The target is a Cro/CI family transcriptional regulator from Neisseriaceae. The binding site runs across several helices and their connecting loops, mixing prolines and other nonpolar residues with histidines and charged side chains.

The target sequence is: MTITEFLEARQMTVNAFSRLLGCHQPDLTRWAKGTRPVPAHWCVAIEQKTDGAVTRKELRPHDYAQIWPELAA

The starting design is an 85-residue minibinder: MVTEADIRAVARELKRAFESGRARSEEDPEAQRIAARLLRLLREAARRFSLLELSRILSDVFRSDNPRVDAGAALISDLIIEAHQ

Predicted complex (target, then binder):
């Protein structure tokens, strides 16, 4: 699922999720909107903190295979 | 030997180009000129730093609530990948 779908499903604010991740909240807002790509190291953190609900492939659908070749198979 | 400080310096130059409006898109000649310099540094740095480590270094520089930085953030994201190919 997307970041936005995850937040809705868990009734969680962007502010609360940014604190859980330890990221800069305005960056998270941009990542959720899709106006800024999610940095690769944050993709890993988001996947871990959401227990796989939001995956690295979901966060970077156009280039995840170049970052994590093991996911391309 | 390329250091984290060397990477941050050129990355800040790219960020400032977008913040100032001198560069308005990834394709802007000003952005591309700085990006070419950054890519050369990142290719050398890839010998010492993983993709995830470079992601952290560059994203720290590009941390911003300014929407003018969005295109720059996309550009550095692509450069990190290219440096590891």
């Amino acid at each position: 699922m997307t970041i936005t779908e995850f937040l809705e499903a868990r009734q969680m604010t962007v502010n609360a999720f940014s604190r859980l991740l330890g990221c800069h909240q305005p960056d998270l807002t941009r990542w959720a909107k899709g106006t800024r790509p999610v940095p690769a190291h944050w993709c890993v953190a988001i996947e871990q903190k959401t227990d796989g609900a939001v995956t690295r492939k979901e966060l970077r659908p156009h280039d995840y295979a170049q970052i994590w070749p093991e996911l391309a198979a | 030997m390329v250091t984290e400080a060397d990477i941050r310096a050129v990355a800040r130059e790219l960020k400032r180009a977008f913040e100032s409006g001198r560069a308005r898109s990834e394709e802007d000649p000003e952005a591309q000129r700085i990006a070419a310099r950054l890519l050369r540094l990142l290719r050398e740095a890839a010998r010492r730093f993983s993709l995830l480590e470079l992601s952290r270094i560059l994203s720290d520089v590009f941390r911003s609530d300014n929407p003018r930085v969005d295109a720059g953030a996309a550009l550095i994201s692509d450069l990190i990948i290219e440096a590891h190919q």

Every structure described here is modelled, and every gain, loss or unchanged result is a computed estimate rather than a measurement.

The binder meets the target with helix 3, helix 4 and the loop between them. Helix 3 lies against target Pro39, Ala40 and His41, while the loop's backbone hydrogen-bonds to target Asp27, Arg30 and Arg36. On helix 4, Asp70 forms salt bridges with those same arginines, and later turns reach target Pro37, Arg60, Asp63, Gln66 and Ile67. Each design is built from and compared with the current lead, initially this starting sequence.

R56W, in helix 3, is predicted to be strongly deleterious. Binder Arg56 rests against target His41, whereas the tryptophan ends up among target Leu7, Val14, Thr29, Ala32 and Lys33, with the binder docked differently. The rigid indole may fit poorly where a flexible arginine lay, and its new contacts do not make up for leaving the original arrangement.

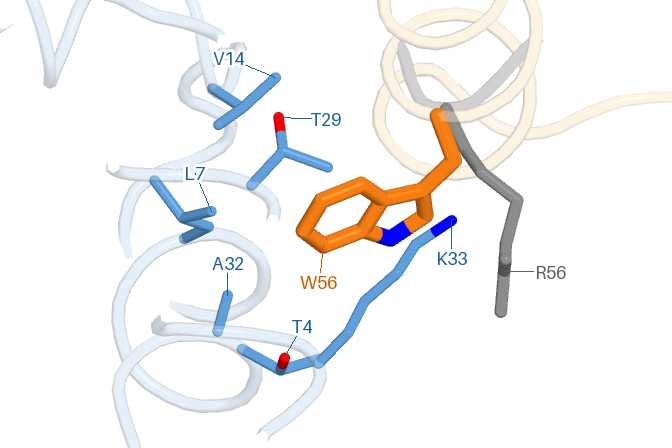
R56W with the old binder laid onto the new pose, showing the old side chain in gray, the new one in orange and target residues including Leu7, Val14 and Lys33 in blue. Each close-up shows one of several predicted models, with close polar atoms joined by dashes; only those that persist from model to model count as bonds in the text.

With S77D/D78G in helix 4, computed binding goes down sharply. Binder Ser77 hydrogen-bonds to target Arg60; aspartate turns this into a salt bridge and touches target Pro37, but also sits near the negative target Asp63. Gly78 removes the binder's existing repulsion with Asp63 and makes no lasting contact. The binder loop gains a hydrogen bond to target His24 but loses backbone bonds to Asp27 and Arg36. Either the relocated charge or glycine's weak helix propensity could be responsible.

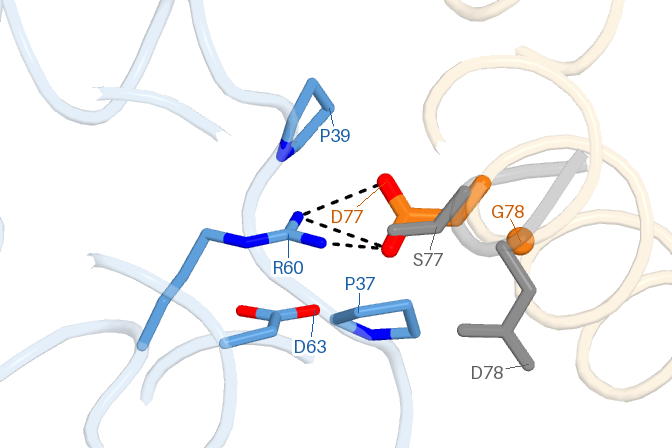
S77D/D78G beside target Pro37, Pro39, Arg60 and Asp63.

S55Y/D65Y scores far below the current lead. Binder Ser55, in helix 3, hydrogen-bonds to the backbone of target Ala40 and His41 and to the histidine side chain, while Asp65 in the binder loop lies on target Pro26 and bonds through its backbone to Arg30. The variant cannot be placed reliably on the target. A tyrosine ring probably overfills the serine's space, although this pair cannot separate the substitutions.

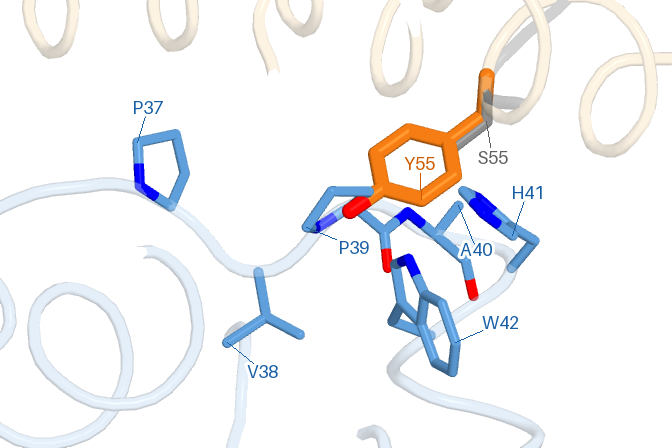
S55Y laid onto the earlier design's pose, with target residues Pro37 through Trp42.

S55D/R63G is computed to be highly unfavorable. Asp55 keeps the serine's hydrogen-bond partners and adds packing against target Pro39 and Ala40. In the binder loop, Gly63 gives up the arginine's contact with target His24, and Ser64 loses its backbone bond to target Asp27, though Phe62 gains one to target Arg36. The cost could come from partly burying a carboxylate, from loosening the loop, or from both.

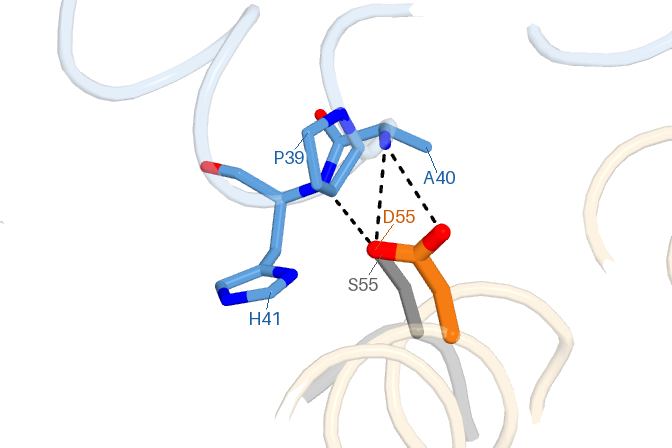
S55D next to target Pro39, Ala40 and His41.

E26R/R63A is predicted to be beneficial and becomes the current lead. Binder position 26, in a loop, has no persistent target contact as either residue. Ala63 still lies against target His24, so that contact does not need a long side chain, and binder Asp70 now also packs against target Arg36. Removing a positive charge near an arginine-rich surface may help, but neither substitution can be credited alone. Both are carried forward.

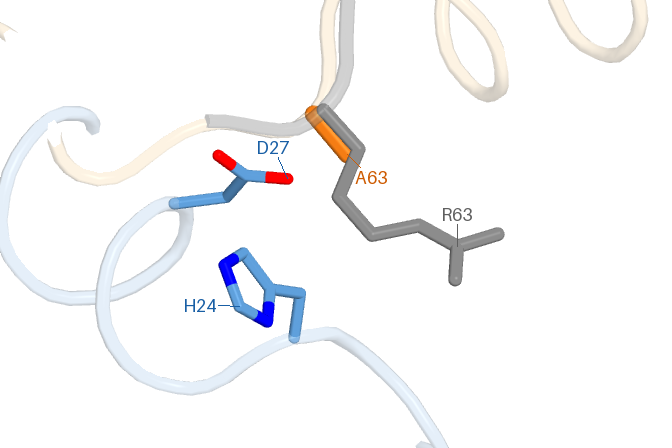
R63A with target His24 and Asp27.

S55V/A63R is predicted to bind much worse. Valine replaces the hydroxyl that bonds to target Ala40 and His41 with a branched nonpolar group, and arginine returns in place of the alanine beside target His24. No trustworthy complex emerges. Since the starting design docks with Arg63, the valine is the likelier cause.

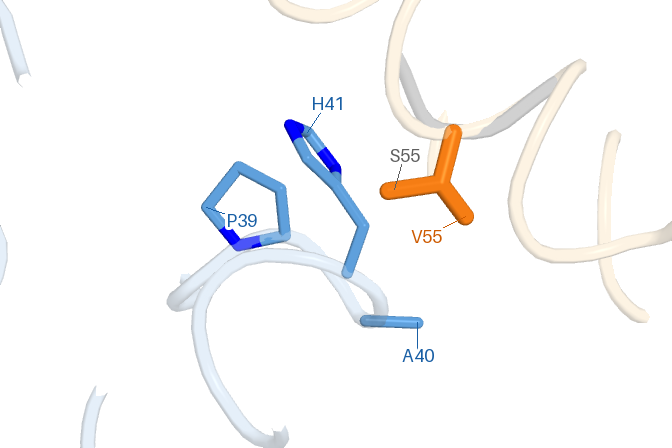
S55V superimposed on the earlier pose, near target Pro39, Ala40 and His41.

For V69F, early in helix 4, computed binding goes down steeply. Binder Val69 only grazes target Arg36; the phenylalanine finds no stable partner on the target, and the binder adopts another pose. So slight an original contact explains little, and the ring may instead disturb the binder's own packing.

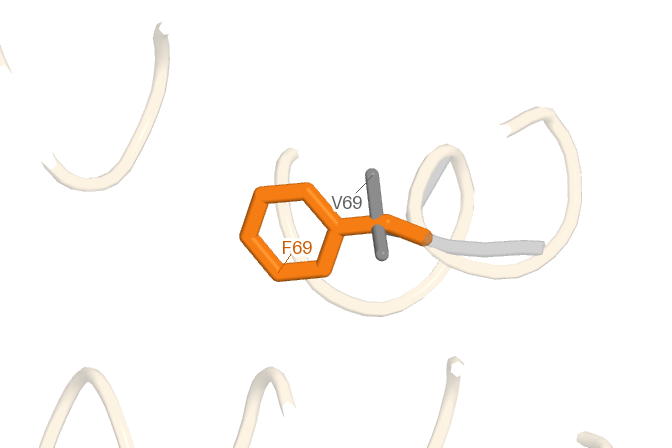
V69F with the old binder laid onto the new pose and no target residue near enough to draw.

R56D scores below the current lead. Like the arginine, the aspartate lies against target His41, and it adds a backbone hydrogen bond to that residue, so the contacts do not readily explain the loss. Arginine's long aliphatic stem may cover the histidine better, and aspartate is also less suited to a helix. Together with the tryptophan result, this suggests a preference for a long, flexible side chain.

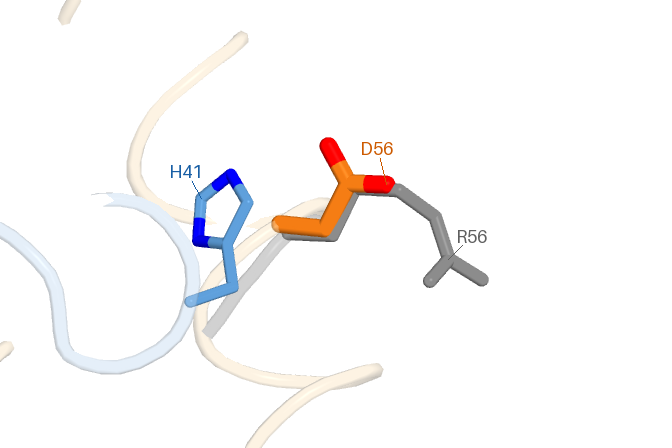
R56D against target His41.

V69E is computed to be very unfavorable. A glutamate might seem able to turn the valine's glancing contact with target Arg36 into a salt bridge, but it holds no target contact and the binder docks differently. With an aromatic and an acidic replacement behaving alike, Val69 plausibly helps shape the binder where the loop enters helix 4.

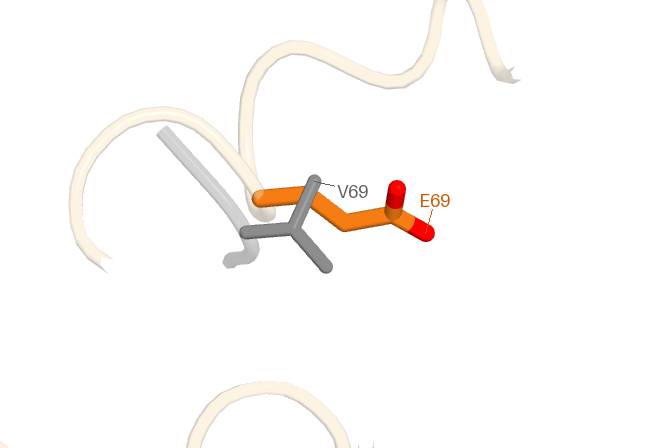
V69E with the old binder overlaid on the new pose, where no target residue is within drawing range.

S55L is predicted to be severely deleterious. Leucine's side chain cannot reproduce the serine's hydrogen bonds to target Ala40 and His41, and the model finds no convincing way to dock the variant. Here the substitution stands alone, so a change at binder position 55 is enough to cause the loss. Added bulk and the missing hydroxyl may both contribute.

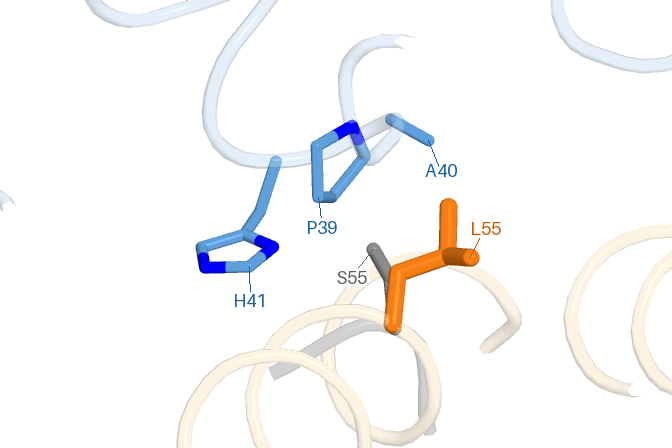
S55L placed in the earlier design's pose beside target Pro39, Ala40 and His41.

The loop substitution S64Y scores far below the current lead. Binder Ser64 uses its backbone to hydrogen-bond to target Asp27 and Arg36, whereas tyrosine merely brushes Asp27 and Arg30. The binder shifts, and its Asp65, Asp70 and Ala73 lose their packing against target Pro26, Thr35 and Arg36, respectively. Even a contact made by the backbone can depend on the side chain, here probably because a small one lets the loop approach closely.

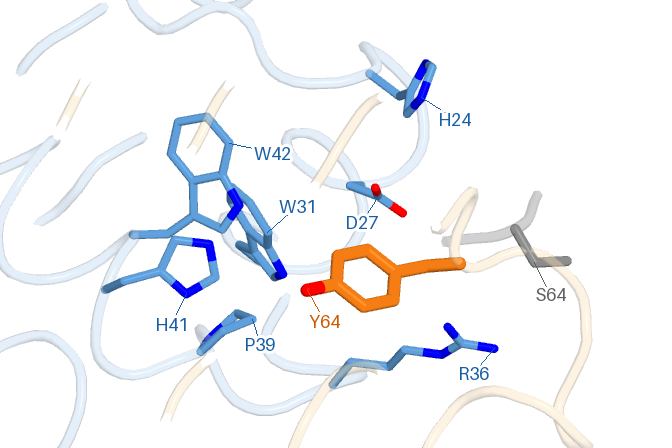
S64Y among target residues including His24, Asp27, Trp31 and Arg36.

Computed binding falls a long way with S55D/D65M. Asp55 again keeps the hydrogen bonds to target Ala40 and His41 and adds packing on Pro39. Met65 stays against target Pro26 but loses the backbone bond to Arg30. As in the earlier Asp55 design, binder Phe62 gains a bond to target Arg36 while binder Ser64 loses its bond to target Asp27. That recurrence suggests that Asp55 alters how the loop sits, though the methionine may share the blame.

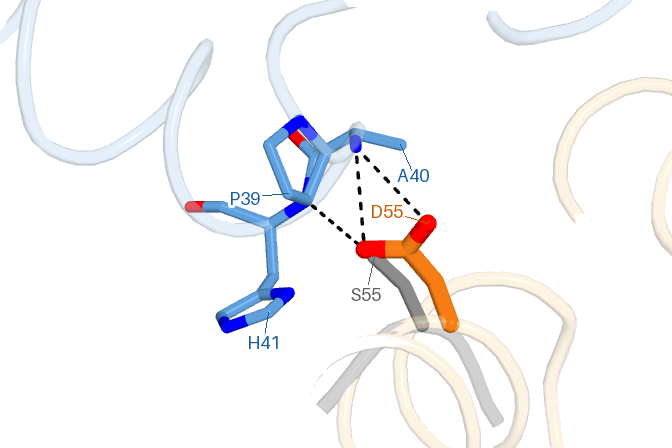
S55D with target Pro39, Ala40 and His41 alongside.

S77D by itself is predicted to bind much worse. The serine's hydrogen bond to target Arg60 becomes a salt bridge, contact with target Pro37 persists, and binder Asp70 slips off target Thr35. These changes hardly account for so large a drop. A reasonable inference is that stripping water from a carboxylate, next to binder Asp78 and not far from target Asp63, costs more than the ion pair returns. The earlier S77D/D78G loss therefore need not have depended on the glycine.

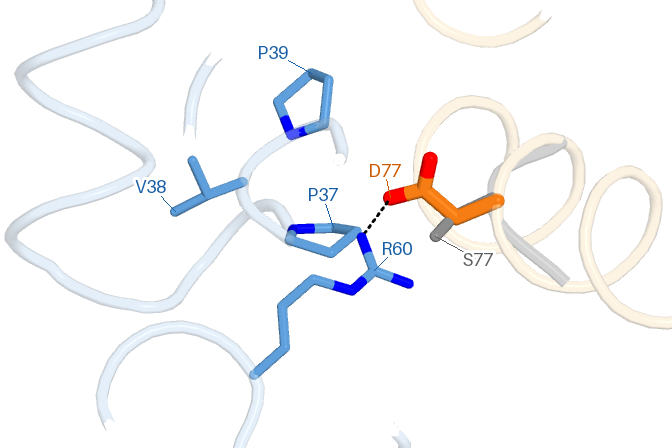
S77D facing target Pro37, Val38, Pro39 and Arg60.

Q85M, at the binder's C-terminus, is predicted to be neutral and is not carried forward. The glutamine's hydrogen bond to target Gln66 gives way to a faint methionine contact, and binder Asp70 loses its packing against target Thr35. Neither interaction appears to matter much, as is common for a hydrogen bond at a chain end, where water competes easily.

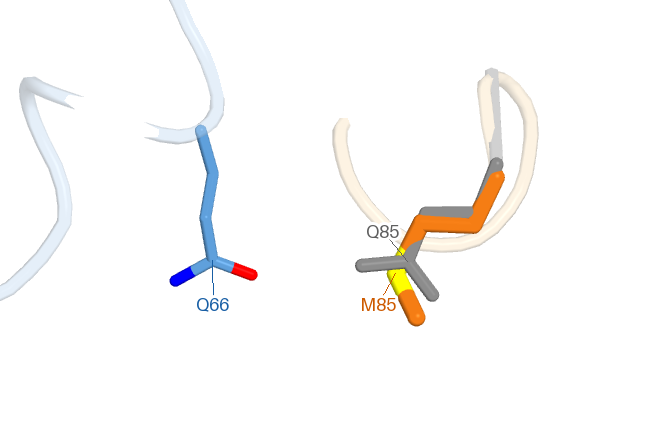
Q85M near target Gln66.

D65E/A73Q is computed to be strongly unfavorable. Glu65 preserves the loop's contacts with target Pro26 and Arg30, and Gln73 in helix 4 adds a hydrogen bond to target Arg36 while retaining the alanine's packing there. However, binder Asp70 no longer packs against target Thr35 or Arg36, and binder Ser64 loses its bond to target Asp27. One or both of the longer side chains may crowd the network around Arg36.

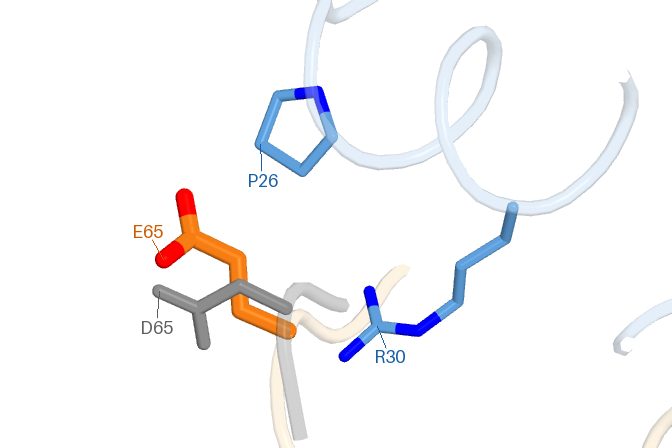
D65E beside target Pro26 and Arg30.

With L51P/S55L, both in helix 3, the design scores far below the current lead. Binder Leu51 normally makes a hydrophobic contact with target Ile67, and Ser55 bonds to target Ala40 and His41, but this variant has no dependable placement. Proline could distort the helix, yet S55L alone gives the same outcome, so the proline's own effect is unknown.

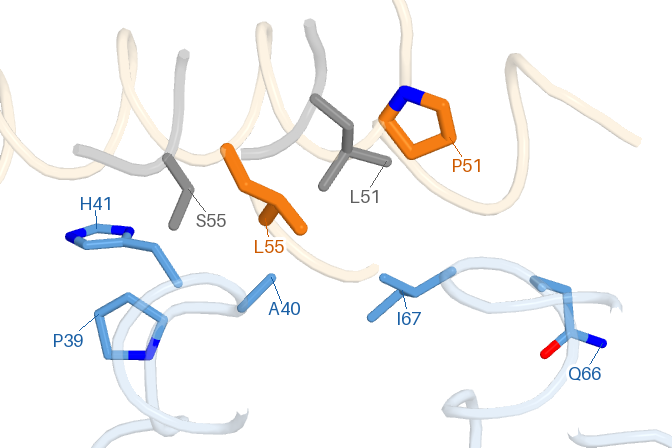
L51P/S55L laid onto the earlier pose, with target Pro39, Ala40, His41, Gln66 and Ile67.

With P67Y, at the start of helix 4, computed binding goes up, and the substitution is kept. Binder Pro67 lightly touches target Arg30 and Arg36, and the tyrosine only skims Arg30. Binder Asp70 and Ser77 also lose packing against target Thr35 and Pro37, so the contacts leave the gain unexplained. Releasing proline's backbone constraint might let the adjoining loop settle more comfortably.

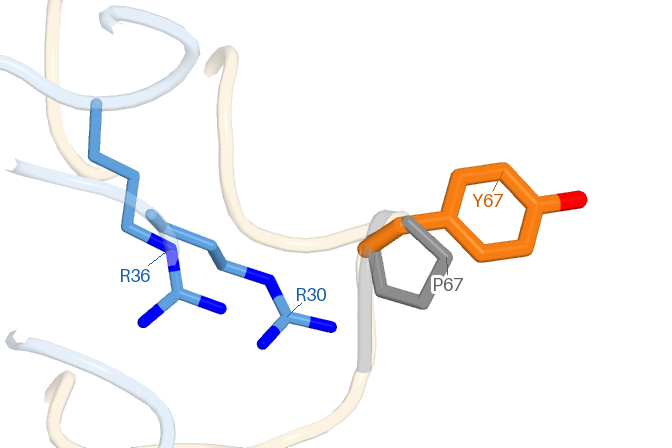
P67Y with target Arg30 and Arg36.

The best design overall carries E26R/R63A/P67Y. It is predicted to bind far better than the starting design, and its interface is modelled with confidence.

Its sequence is: MVTEADIRAVARELKRAFESGRARSREDPEAQRIAARLLRLLREAARRFSLLELSRILSDVFASDNYRVDAGAALISDLIIEAHQ

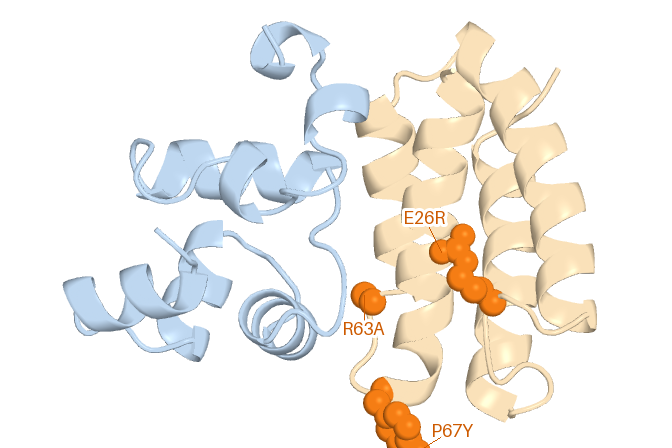
The whole final complex, with the target in pale blue, the binder in pale orange and the side chains of E26R/R63A/P67Y as orange spheres.

For this target, the predictions favor a close fit built around small side chains. On binder helix 3, the clearest requirement is Ser55, a compact, neutral hydrogen-bonding residue facing target Ala40 and His41. Around it, binder Leu51 and Leu52 supply hydrophobic packing, Ser59 meets target Pro39, and arginine is preferred to tryptophan or aspartate at position 56. In the binder loop, alanine suffices at 63 and serine is favored over tyrosine at 64, with the backbone of residues 64 to 66 bonding to target Asp27, Arg30 and Arg36.

On helix 4, the favored arrangement has Asp70 pairing with target Arg30 and Arg36, Ala73 and Ala74 lying against target Arg36 and Pro37, a neutral Ser77 bonding to target Arg60, and Ile81 covering target Asp63, Gln66 and Ile67. Of these, only Ser77 is tested by a single substitution. Binder Tyr67 and Val69 are favored despite scant target contact, Arg26 comes along with Ala63, and position 85 tolerates methionine. The predictions argue against bulk at binder positions 55, 64 and 69, against nonpolar replacements for Ser55, and against adding acidic residues at 69 or 77 simply because a target arginine is nearby.